# A nanobody against an Imm33 domain protein

The target is the immunity protein Imm33 domain-containing protein from Ornithinimicrobium, possibly shown as a single domain.

Target sequence: MELDAARVARIYGSPLHLPDPSEMLGLAQDAREEAWPLNGLRHRPEGGACGWFVWAGEELSADPDFFRPVHVGHLATRCPSVLPYLGLAPGWRFLIAPGYEDVWCDPSLLSPVVRRW

Starting nanobody, numbered sequentially along the chain: EVQLVESGGGVVQPGGSLRLSCAASGSIFSISTMAWYRQAPGKQRELVALIYFGGGTDSADSVKGRFTISRVNAKDTVYLQMNSLRPEDTALYYCYMRNVFNPERPRYWGQGTLVTVSS

Computed backbone of the complex, before any changes:
């Protein structure tokens, strides 16, 4: 993951932001290797969550049960093809399939939740 | 349906203590970040303390050392222990919950519980 993630981040101009192995991400129930295309987006990390959401297909569901928390390591067995992209910084997205790769930054994902102390 | 119900507010003298509780329904408590906000009359609602999904906490400088946020996931409940209360702590205290594993980050508010600190 680390070497491939560094290459992807460099190629697309993202800062490298590897998730901590102890962190969790949101995984859609139908997301698995070969359920192409695999789609991902990253929100800001939040205490114990690395910010990634990964799903199969193009549509993101508003169903509150669409995503489940899973450890980053679970993706290695479930969807190994997404691992090189998980080092992309918050605000980044990917859409991948055999012979197809789209990686881009979506600044709207970085809309702050303002906390004033 | 998610509901947050606060309790534990009341009238207390300066220097006293109160413990606020917020019970959540809807089965997403354990995957949510919880917080307490407060709003004094004529003032903006302000964050008092939060406790992340993963258990880390933070609090406003004005309450550090006096207020402690905690959670018990088995009870779907977050608490705010308030010690050394001052008149400026008088406010309506709101429970707040954010589902961390929904990318639209839905937010839920309780109705509030009143804390009055006066002699």
């Amino acid at each position: 993951m680390e070497l491939d993630a560094a290459r992807v981040a460099r190629i697309y101009g993202s800062p490298l932001h590897l998730p901590d192995p102890s962190e969790m991400l949101g995984l859609a129930q139908d997301a698995r290797e070969e359920a192409w295309p695999l789609n991902g987006l990253r929100h800001r990390p939040e205490g114990g969550a690395c910010g990634w959401f990964v799903w199969a297909g193009e549509e993101l569901s508003a169903d509150p049960d669409f995503f489940r928390p899973v450890h980053v390591g679970h993706l290695a067995t479930r969807c190994p093809s997404v691992l090189p992209y998980l080092g992309l910084a918050p605000g980044w997205r990917f859409l991948i399939a055999p012979g197809y790769e789209d990686v881009w930054c979506d600044p709207s994902l970085l809309s702050p939740v303002v906390r004033r102390w | 349906e998610v509901q947050l119900v606060e309790s534990g507010g009341g009238v207390v003298q300066p220097g006293g203590s109160l413990r606020l509780s917020c019970a959540a329904s809807g089965s997403i408590f354990s995957i949510s970040t919880m917080a307490w906000y407060r709003q004094a009359p004529g003032k903006q609602r302000e964050l008092v303390a939060l406790i992340y999904f993963g258990g880390g906490t933070d609090s406003a400088d004005s309450v550090k050392g006096r207020f402690t946020i905690s959670r018990v996931n088995a009870k779907d409940t977050v608490y705010l222990q308030m010690n050394s209360l001052r008149p400026e702590d008088t406010a309506l205290y709101y429970c707040y919950m954010r589902n961390v594993f929904n990318p639209e980050r839905p937010r839920y508010w309780g109705q509030g519980t009143l804390v009055t600190v006066s002699s």

Structures and outcomes alike are computed here: each verdict condenses how a structure prediction model sees the interface, and none is a laboratory measurement.

## CDR2, beside Gly47 and Trp117

What happens when G54E and S59I are made together in the starting design, which is the current lead? The pair matches it in silico, so the lead stays as it is. Gly54 of the binder shares a backbone-to-backbone hydrogen bond with the target's Gly47. Glu54 loses that bond but packs against Gly47, and the binder's Phe53 lets go of the target's Met24. Ile59 grazes Trp117 much as Ser59 did. Perhaps the new packing offsets the losses, though two changes made at once cannot be told apart.

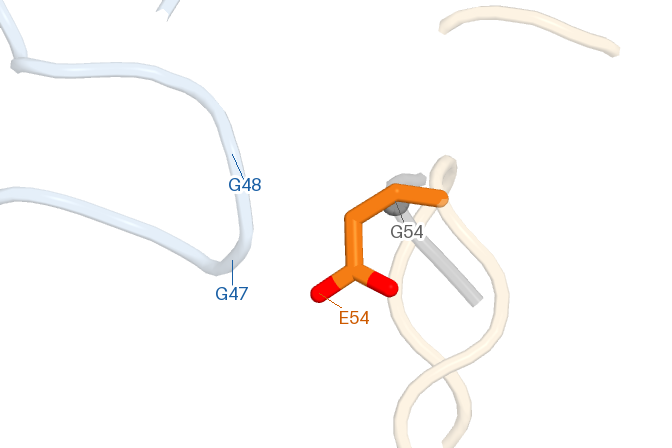
Close-up of G54E, with the old side chain in gray, the new one in orange and the target's Gly47 and Gly48 in blue. Throughout, dashed lines are the polar contacts of just the one model drawn; some don't hold up in repeat predictions, and the text doesn't count them.

What does F53S do, one position earlier in the same loop? It underperforms the current lead in silico, by a plain margin, and is dropped. Phe53 packs on the target's Met24 and Gly48, whereas Ser53 is not placed with any confidence. A likely reason is that a small polar side chain cannot replace the nonpolar surface that Phe offers Met24.

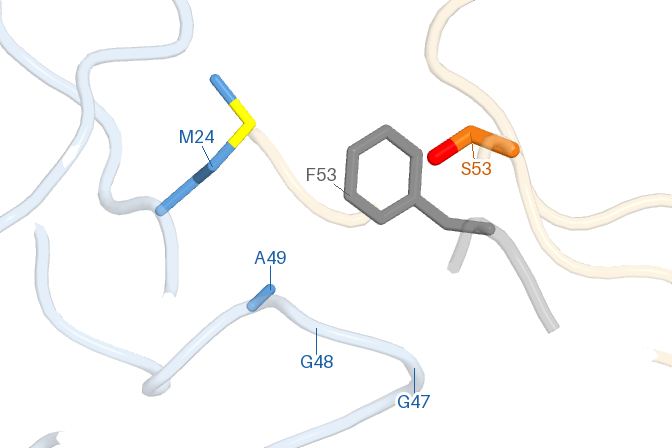
Close-up of F53S, with the target's Met24, Gly47, Gly48 and Ala49.

And if position 59 takes a negative charge, through S59E? The variant matches the current lead in silico and is not carried forward. Ser59 only brushes the target's Trp117, and so does Glu59. Elsewhere, the binder's Arg105 gains a hydrogen bond to the backbone of Arg44, without a visible effect on the outcome. Position 59 probably sits too far out to matter much.

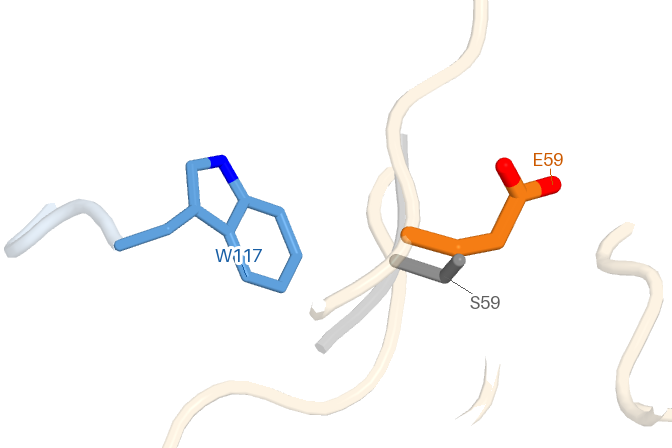
Close-up of S59E, with the target's Trp117.

Now take position 54 again: how does G54N fare? It outperforms the current lead in silico, plainly, and becomes the new lead. The backbone-to-backbone bond with Gly47 gives way to one from the Asn54 side chain to Gly47's backbone, and the side chain also packs there. The inference is that a compact, polar amide suits a stretch of target where backbone is on offer.

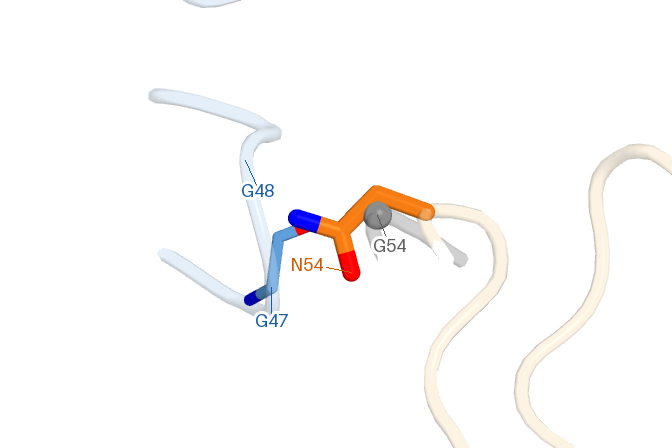
Close-up of G54N, with the target's Gly47 and Gly48.

## CDR1, and the Arg115 corner

With Asn54 in place, what does I28S in CDR1 change? Nothing that registers: it matches the current lead in silico, which stays. Ile28 has no steady contact with the target, and Ser28 makes only a faint one with Asp65. A position with so little contact probably has little to lose.

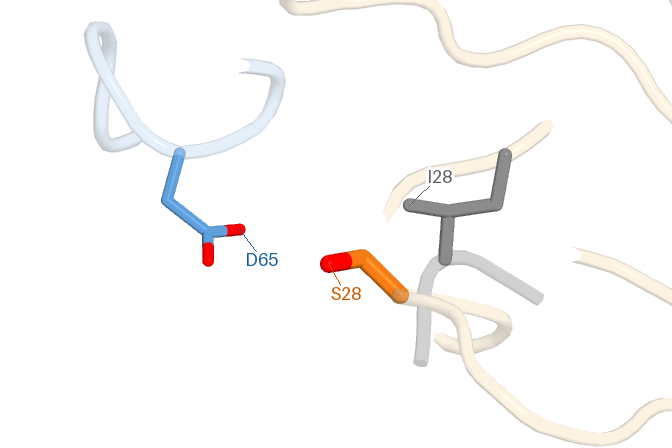
Close-up of I28S, with the target's Asp65.

What follows from Y52S and D58N together? This step underperforms in silico by a wide margin, and both changes are discarded. In the current lead, Tyr52 packs on the target's Glu46 and Gly47 and hydrogen-bonds to Arg115, while Asp58 forms a salt bridge with Arg115 and packs on Trp117. Neither replacement settles into a reliable position. Asn58 has no charge to pair with Arg115, which may be part of the cost, but the two changes are not separated.

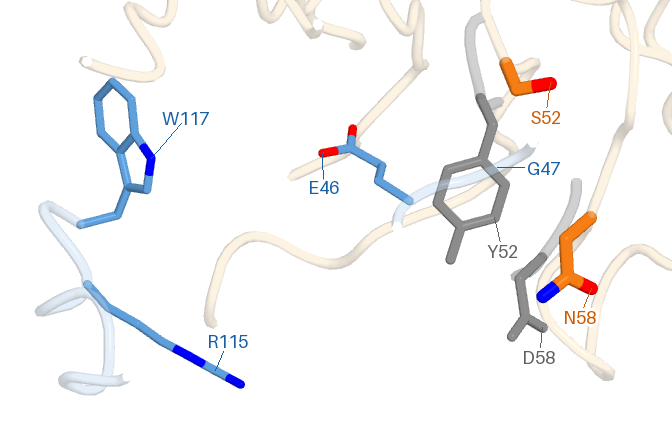
Close-up of Y52S and D58N, with the target's Glu46, Gly47, Arg115 and Trp117.

Suppose Tyr52 is kept, and D58T is joined by Y96N in CDR3. How does that compare? Again the variant underperforms the current lead by a large margin in silico, and it goes no further. Thr58, like Asn58, is uncharged and cannot keep the salt bridge to Arg115. Tyr96 touches the target's Val114 only lightly. Neither new side chain is confidently placed, and the blame cannot be divided between them.

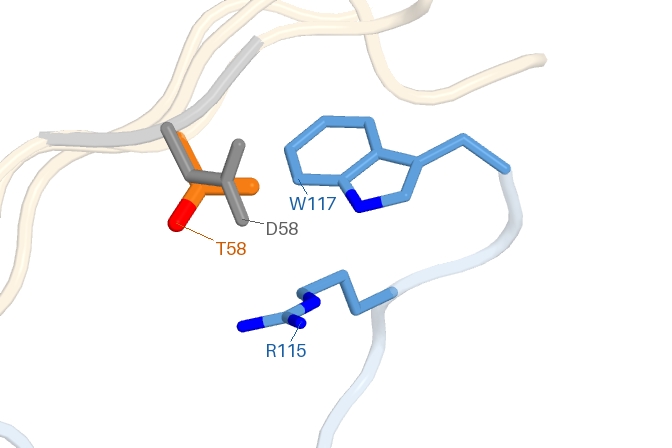
Close-up of D58T, laid onto the earlier design's pose, with the target's Arg115 and Trp117.

## CDR2 and CDR3 across the target's strands

What if the side chain at position 53 is removed altogether, by F53G? The result underperforms the current lead in silico, and heavily, so Phe53 remains. In this lead Phe53 packs on the target's Gly48 and Ala49. Gly53 has no side chain to cover them, a probable reason for the drop, and its own position is uncertain.

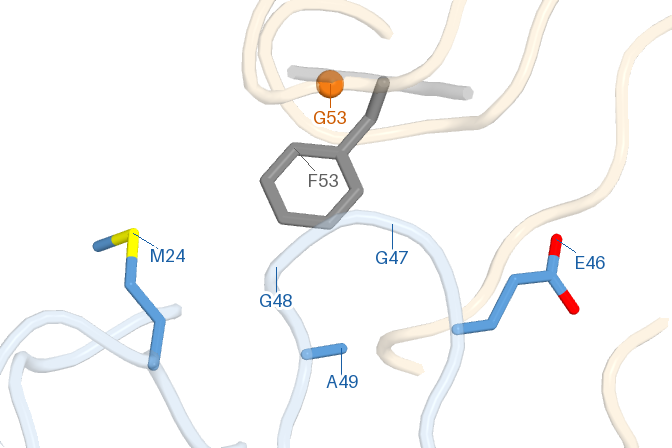
Close-up of F53G, with the target's Met24, Glu46, Gly47, Gly48 and Ala49.

Does G56S, further along CDR2, make a difference? In silico it matches the current lead, which is kept. Neither Gly56 nor Ser56 holds a steady contact with the target. The binder's Ile31 does now pack on Pro69, yet the outcome does not move.

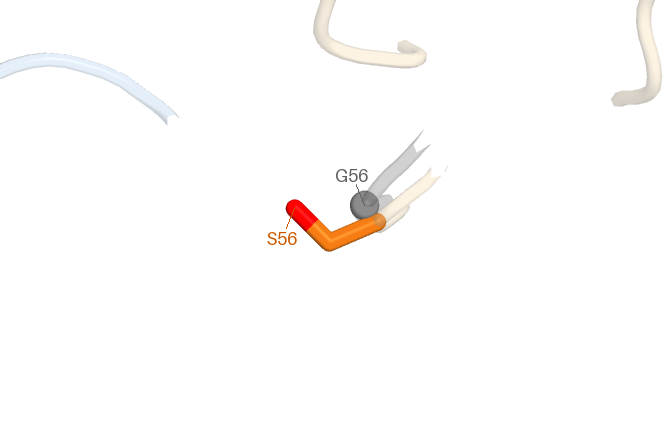
Close-up of G56S, where no target residue is close enough to be drawn.

What becomes of the design when Y52T and F101M arrive together? It underperforms the current lead by a large margin in silico, and neither change is kept. Tyr52 has its contacts with Glu46, Gly47 and Arg115. Phe101, in CDR3, packs on the target's Met24, Leu25, Ala49 and Pro69. Both replacements lack an aromatic ring, which may matter, and neither is placed with confidence. Which one costs more is unknown.

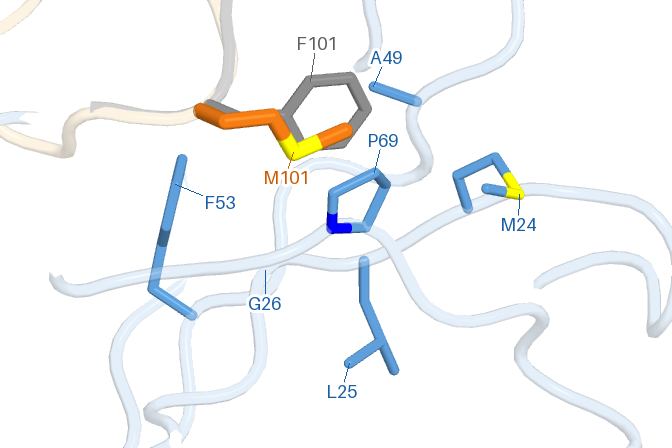
Close-up of F101M, with the target's Met24, Leu25, Gly26, Ala49, Phe53 and Pro69.

How does F53S behave in the current lead when V100P comes with it? The pair underperforms in silico, and by a lot, so it is set aside. Ser53 again forfeits nonpolar packing, here on Gly48 and Ala49, which fits its earlier result. Val100 packs on the target's Glu46, and Pro100 has no dependable position. Whether Pro100 adds to the harm is not isolated.

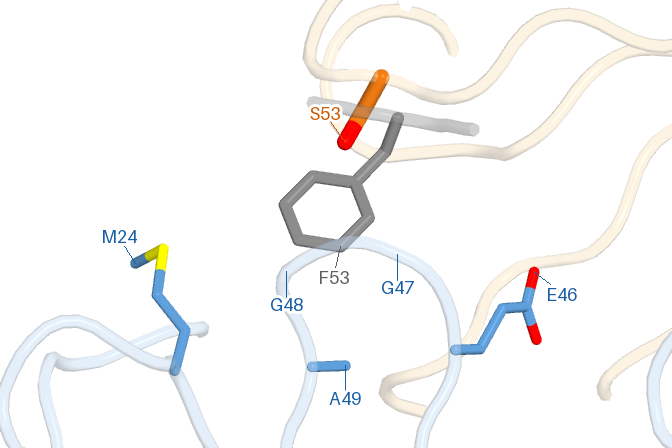
Close-up of F53S, with the target's Met24, Glu46, Gly47, Gly48 and Ala49.

What about Y96P on its own? It underperforms the current lead in silico by a wide margin, and Tyr96 stays. The contacts alone do not explain this, since Tyr96 makes only a light touch on Val114. Proline is unusually rigid, so it may disturb the CDR3 loop around it; that is an inference, and the modelled position of Pro96 is itself unsure.

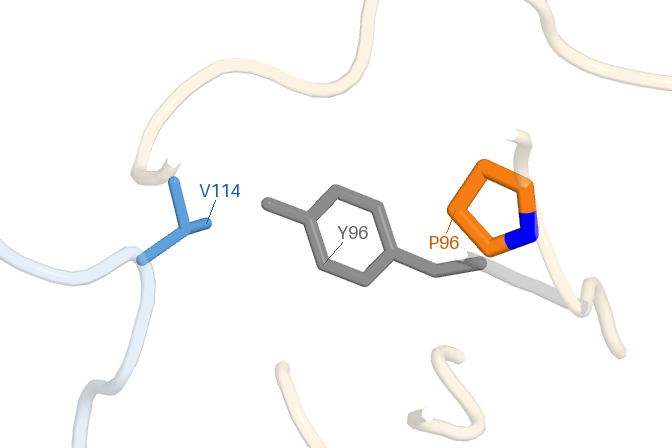
Close-up of Y96P, laid onto the earlier design's pose, with the target's Val114.

Next come Y52F and P103D: where does this pair land? It plainly underperforms the current lead in silico, and is not adopted. Phe52 lacks the hydroxyl of Tyr52, which hydrogen-bonds to Arg115. Pro103 packs on the target's Phe53, Leu60 and Phe67, and its backbone hydrogen-bonds to His43. A charged Asp103 is probably a poor match for those nonpolar neighbors, but the shares of the two changes stay unknown.

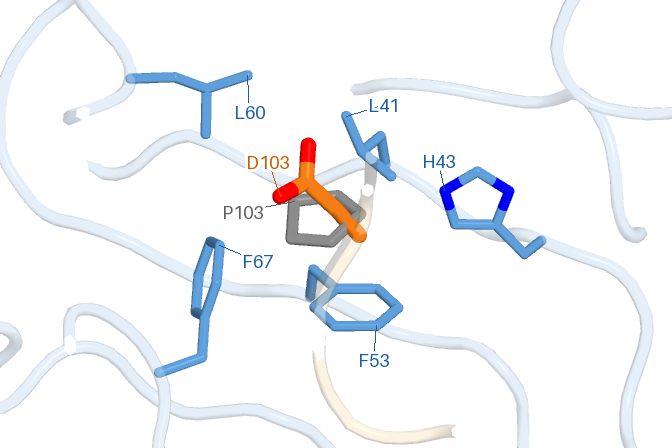
Close-up of P103D, with the target's Leu41, His43, Phe53, Leu60 and Phe67.

## CDR1 and CDR2, from Val114 to Gly48

Can T33L and F53I, made together, alter the picture? They outperform the current lead in silico by a plain margin, and both are carried forward. Thr33 gives up a hydrogen bond to the target's Glu46, and Leu33 packs on Val114 instead, a sensible nonpolar match. Ile53 keeps the packing on Gly48 but not on Ala49. Around them, Asn54 swaps its side-chain bond for a backbone-to-backbone one with Gly47 and reaches Gly48, while Arg105 gains a hydrogen bond to His43 as Pro103 loses its own. The gain belongs to the pair.

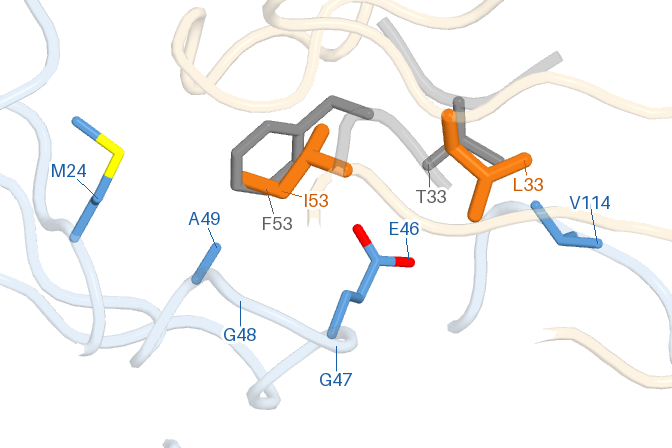
Close-up of F53I and T33L, with the target's Met24, Glu46, Gly47, Gly48, Ala49 and Val114.

Would another polar side chain serve at position 54, as in N54H? In silico it underperforms the current lead by a large margin, so Asn54 stays. His54 still packs on Gly47 and Gly48, but the backbone-to-backbone bond with Gly47 is gone, as is a hydrogen bond from Tyr96 to the backbone of Val113. These losses may contribute, though they do not fully account for so large a drop.

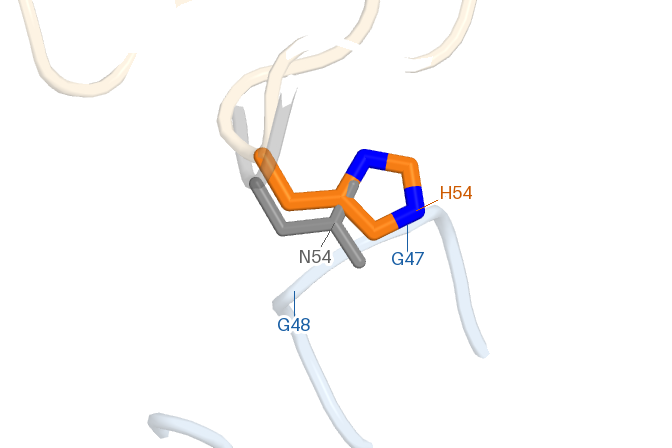
Close-up of N54H, with the target's Gly47 and Gly48.

## CDR3 and CDR2 at the target's loops

How much does the size of Phe101 matter, if F101V trims it? The variant underperforms the current lead in silico, by a wide margin, and Phe101 is retained. Of the contacts with Met24, Leu25, Ala49 and Pro69, Val101 keeps only Pro69. It is nonpolar too, so its smaller size is the likely problem.

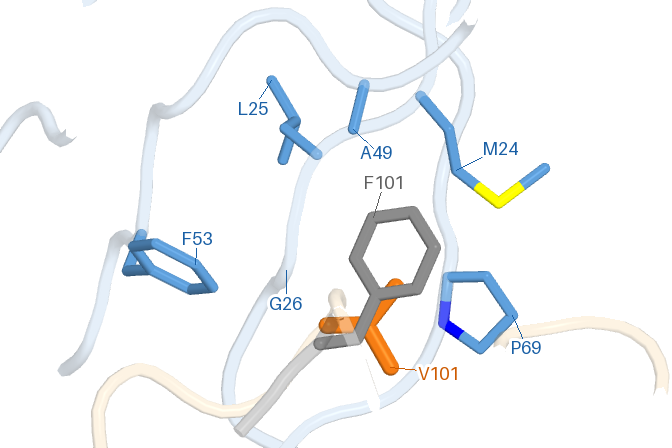
Close-up of F101V, with the target's Met24, Leu25, Gly26, Ala49, Phe53 and Pro69.

And N54S combined with F101N? That step also underperforms by a large margin in silico, leaving the current lead untouched. Neither Ser54 nor Asn101 is confidently placed. A polar Asn101 is probably ill suited to the nonpolar surface that Phe101 covers, but Ser54 may share the blame.

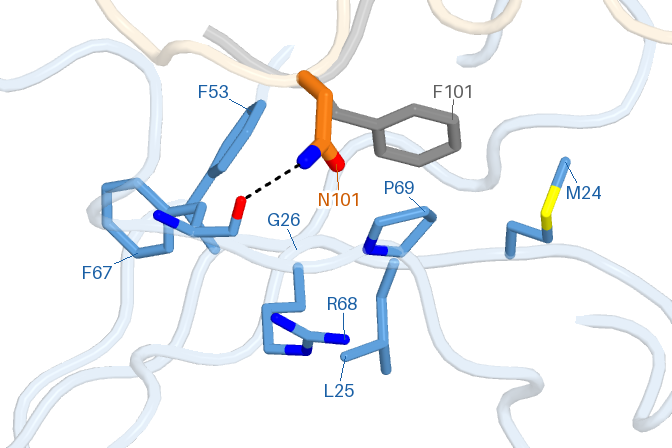
Close-up of F101N, with the target's Met24, Leu25, Gly26, Phe53, Phe67, Arg68 and Pro69.

What does N99R bring to a CDR3 position without steady target contact? It outperforms the current lead by a large margin in silico, and Arg99 is carried forward. Its side chain forms a salt bridge with the target's Asp65 and hydrogen-bonds to the backbone of Pro64. Opposite charges make a natural explanation. Asn102 and Arg105 also gain hydrogen bonds, to the backbones of Pro64 and Pro112, while Asn54 and Tyr96 lose theirs to Gly47 and Val113.

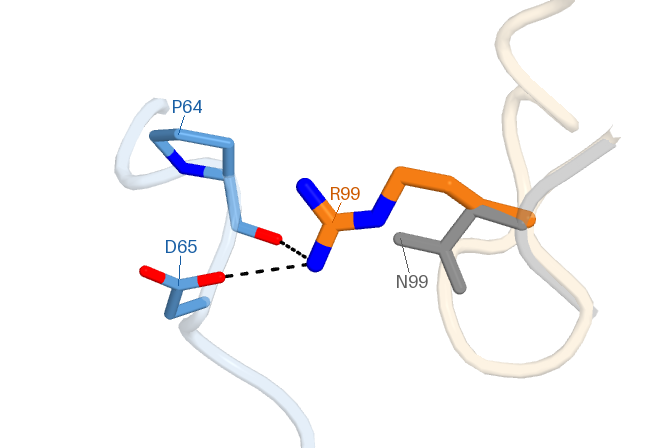
Close-up of N99R, with the target's Pro64 and Asp65.

With Arg99 present, does G56S now count? It matches the current lead in silico, and Gly56 is kept. Ser56 barely meets the target's Gly47, and Tyr37 loses a hydrogen bond to the backbone of Arg115. The two may cancel out, or both may be minor.

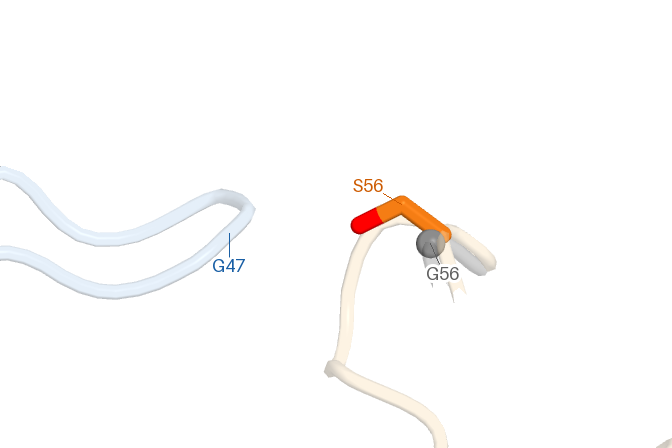
Close-up of G56S, with the target's Gly47.

The overall best is therefore the lead carrying G54N, T33L, F53I and N99R, which outperforms the starting design by a large margin in silico.

Final design: EVQLVESGGGVVQPGGSLRLSCAASGSIFSISLMAWYRQAPGKQRELVALIYINGGTDSADSVKGRFTISRVNAKDTVYLQMNSLRPEDTALYYCYMRRVFNPERPRYWGQGTLVTVSS

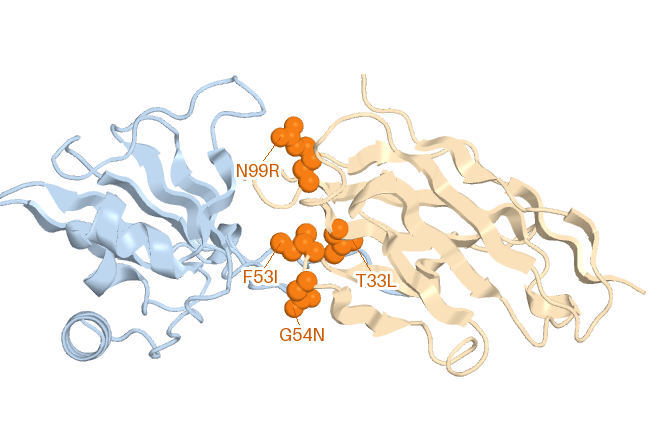
The whole final complex, with the target in pale blue, the binder in pale orange and the side chains that differ from the start as orange spheres.

## What this target wants from a binder

The predictions favor a nonpolar core with matched charges around it. At position 101, keep Phe against Met24, Leu25, Ala49 and Pro69: Val alone fails badly in the model, and pairs containing Met or Asn do no better. Position 53 wants a nonpolar side chain near Gly48; Ser and Gly are poor choices, while Ile does well alongside Leu33, which meets Val114. The separate merits of Ile53 and Leu33 remain open.

Position 54 favors Asn beside Gly47, and His is to be avoided. At position 99, a positive charge facing Asp65 has the clearest support, since N99R is tested alone and its predicted gain is large.

Tyr52 and Asp58, near Arg115, look worth keeping, as does Pro103 in its nonpolar surroundings, but their replacements are only ever tested in company. Avoid Pro at position 96, even though the contacts there are slight. Positions 28, 56 and 59 tolerate the single changes tried, so they offer freedom more than predicted affinity.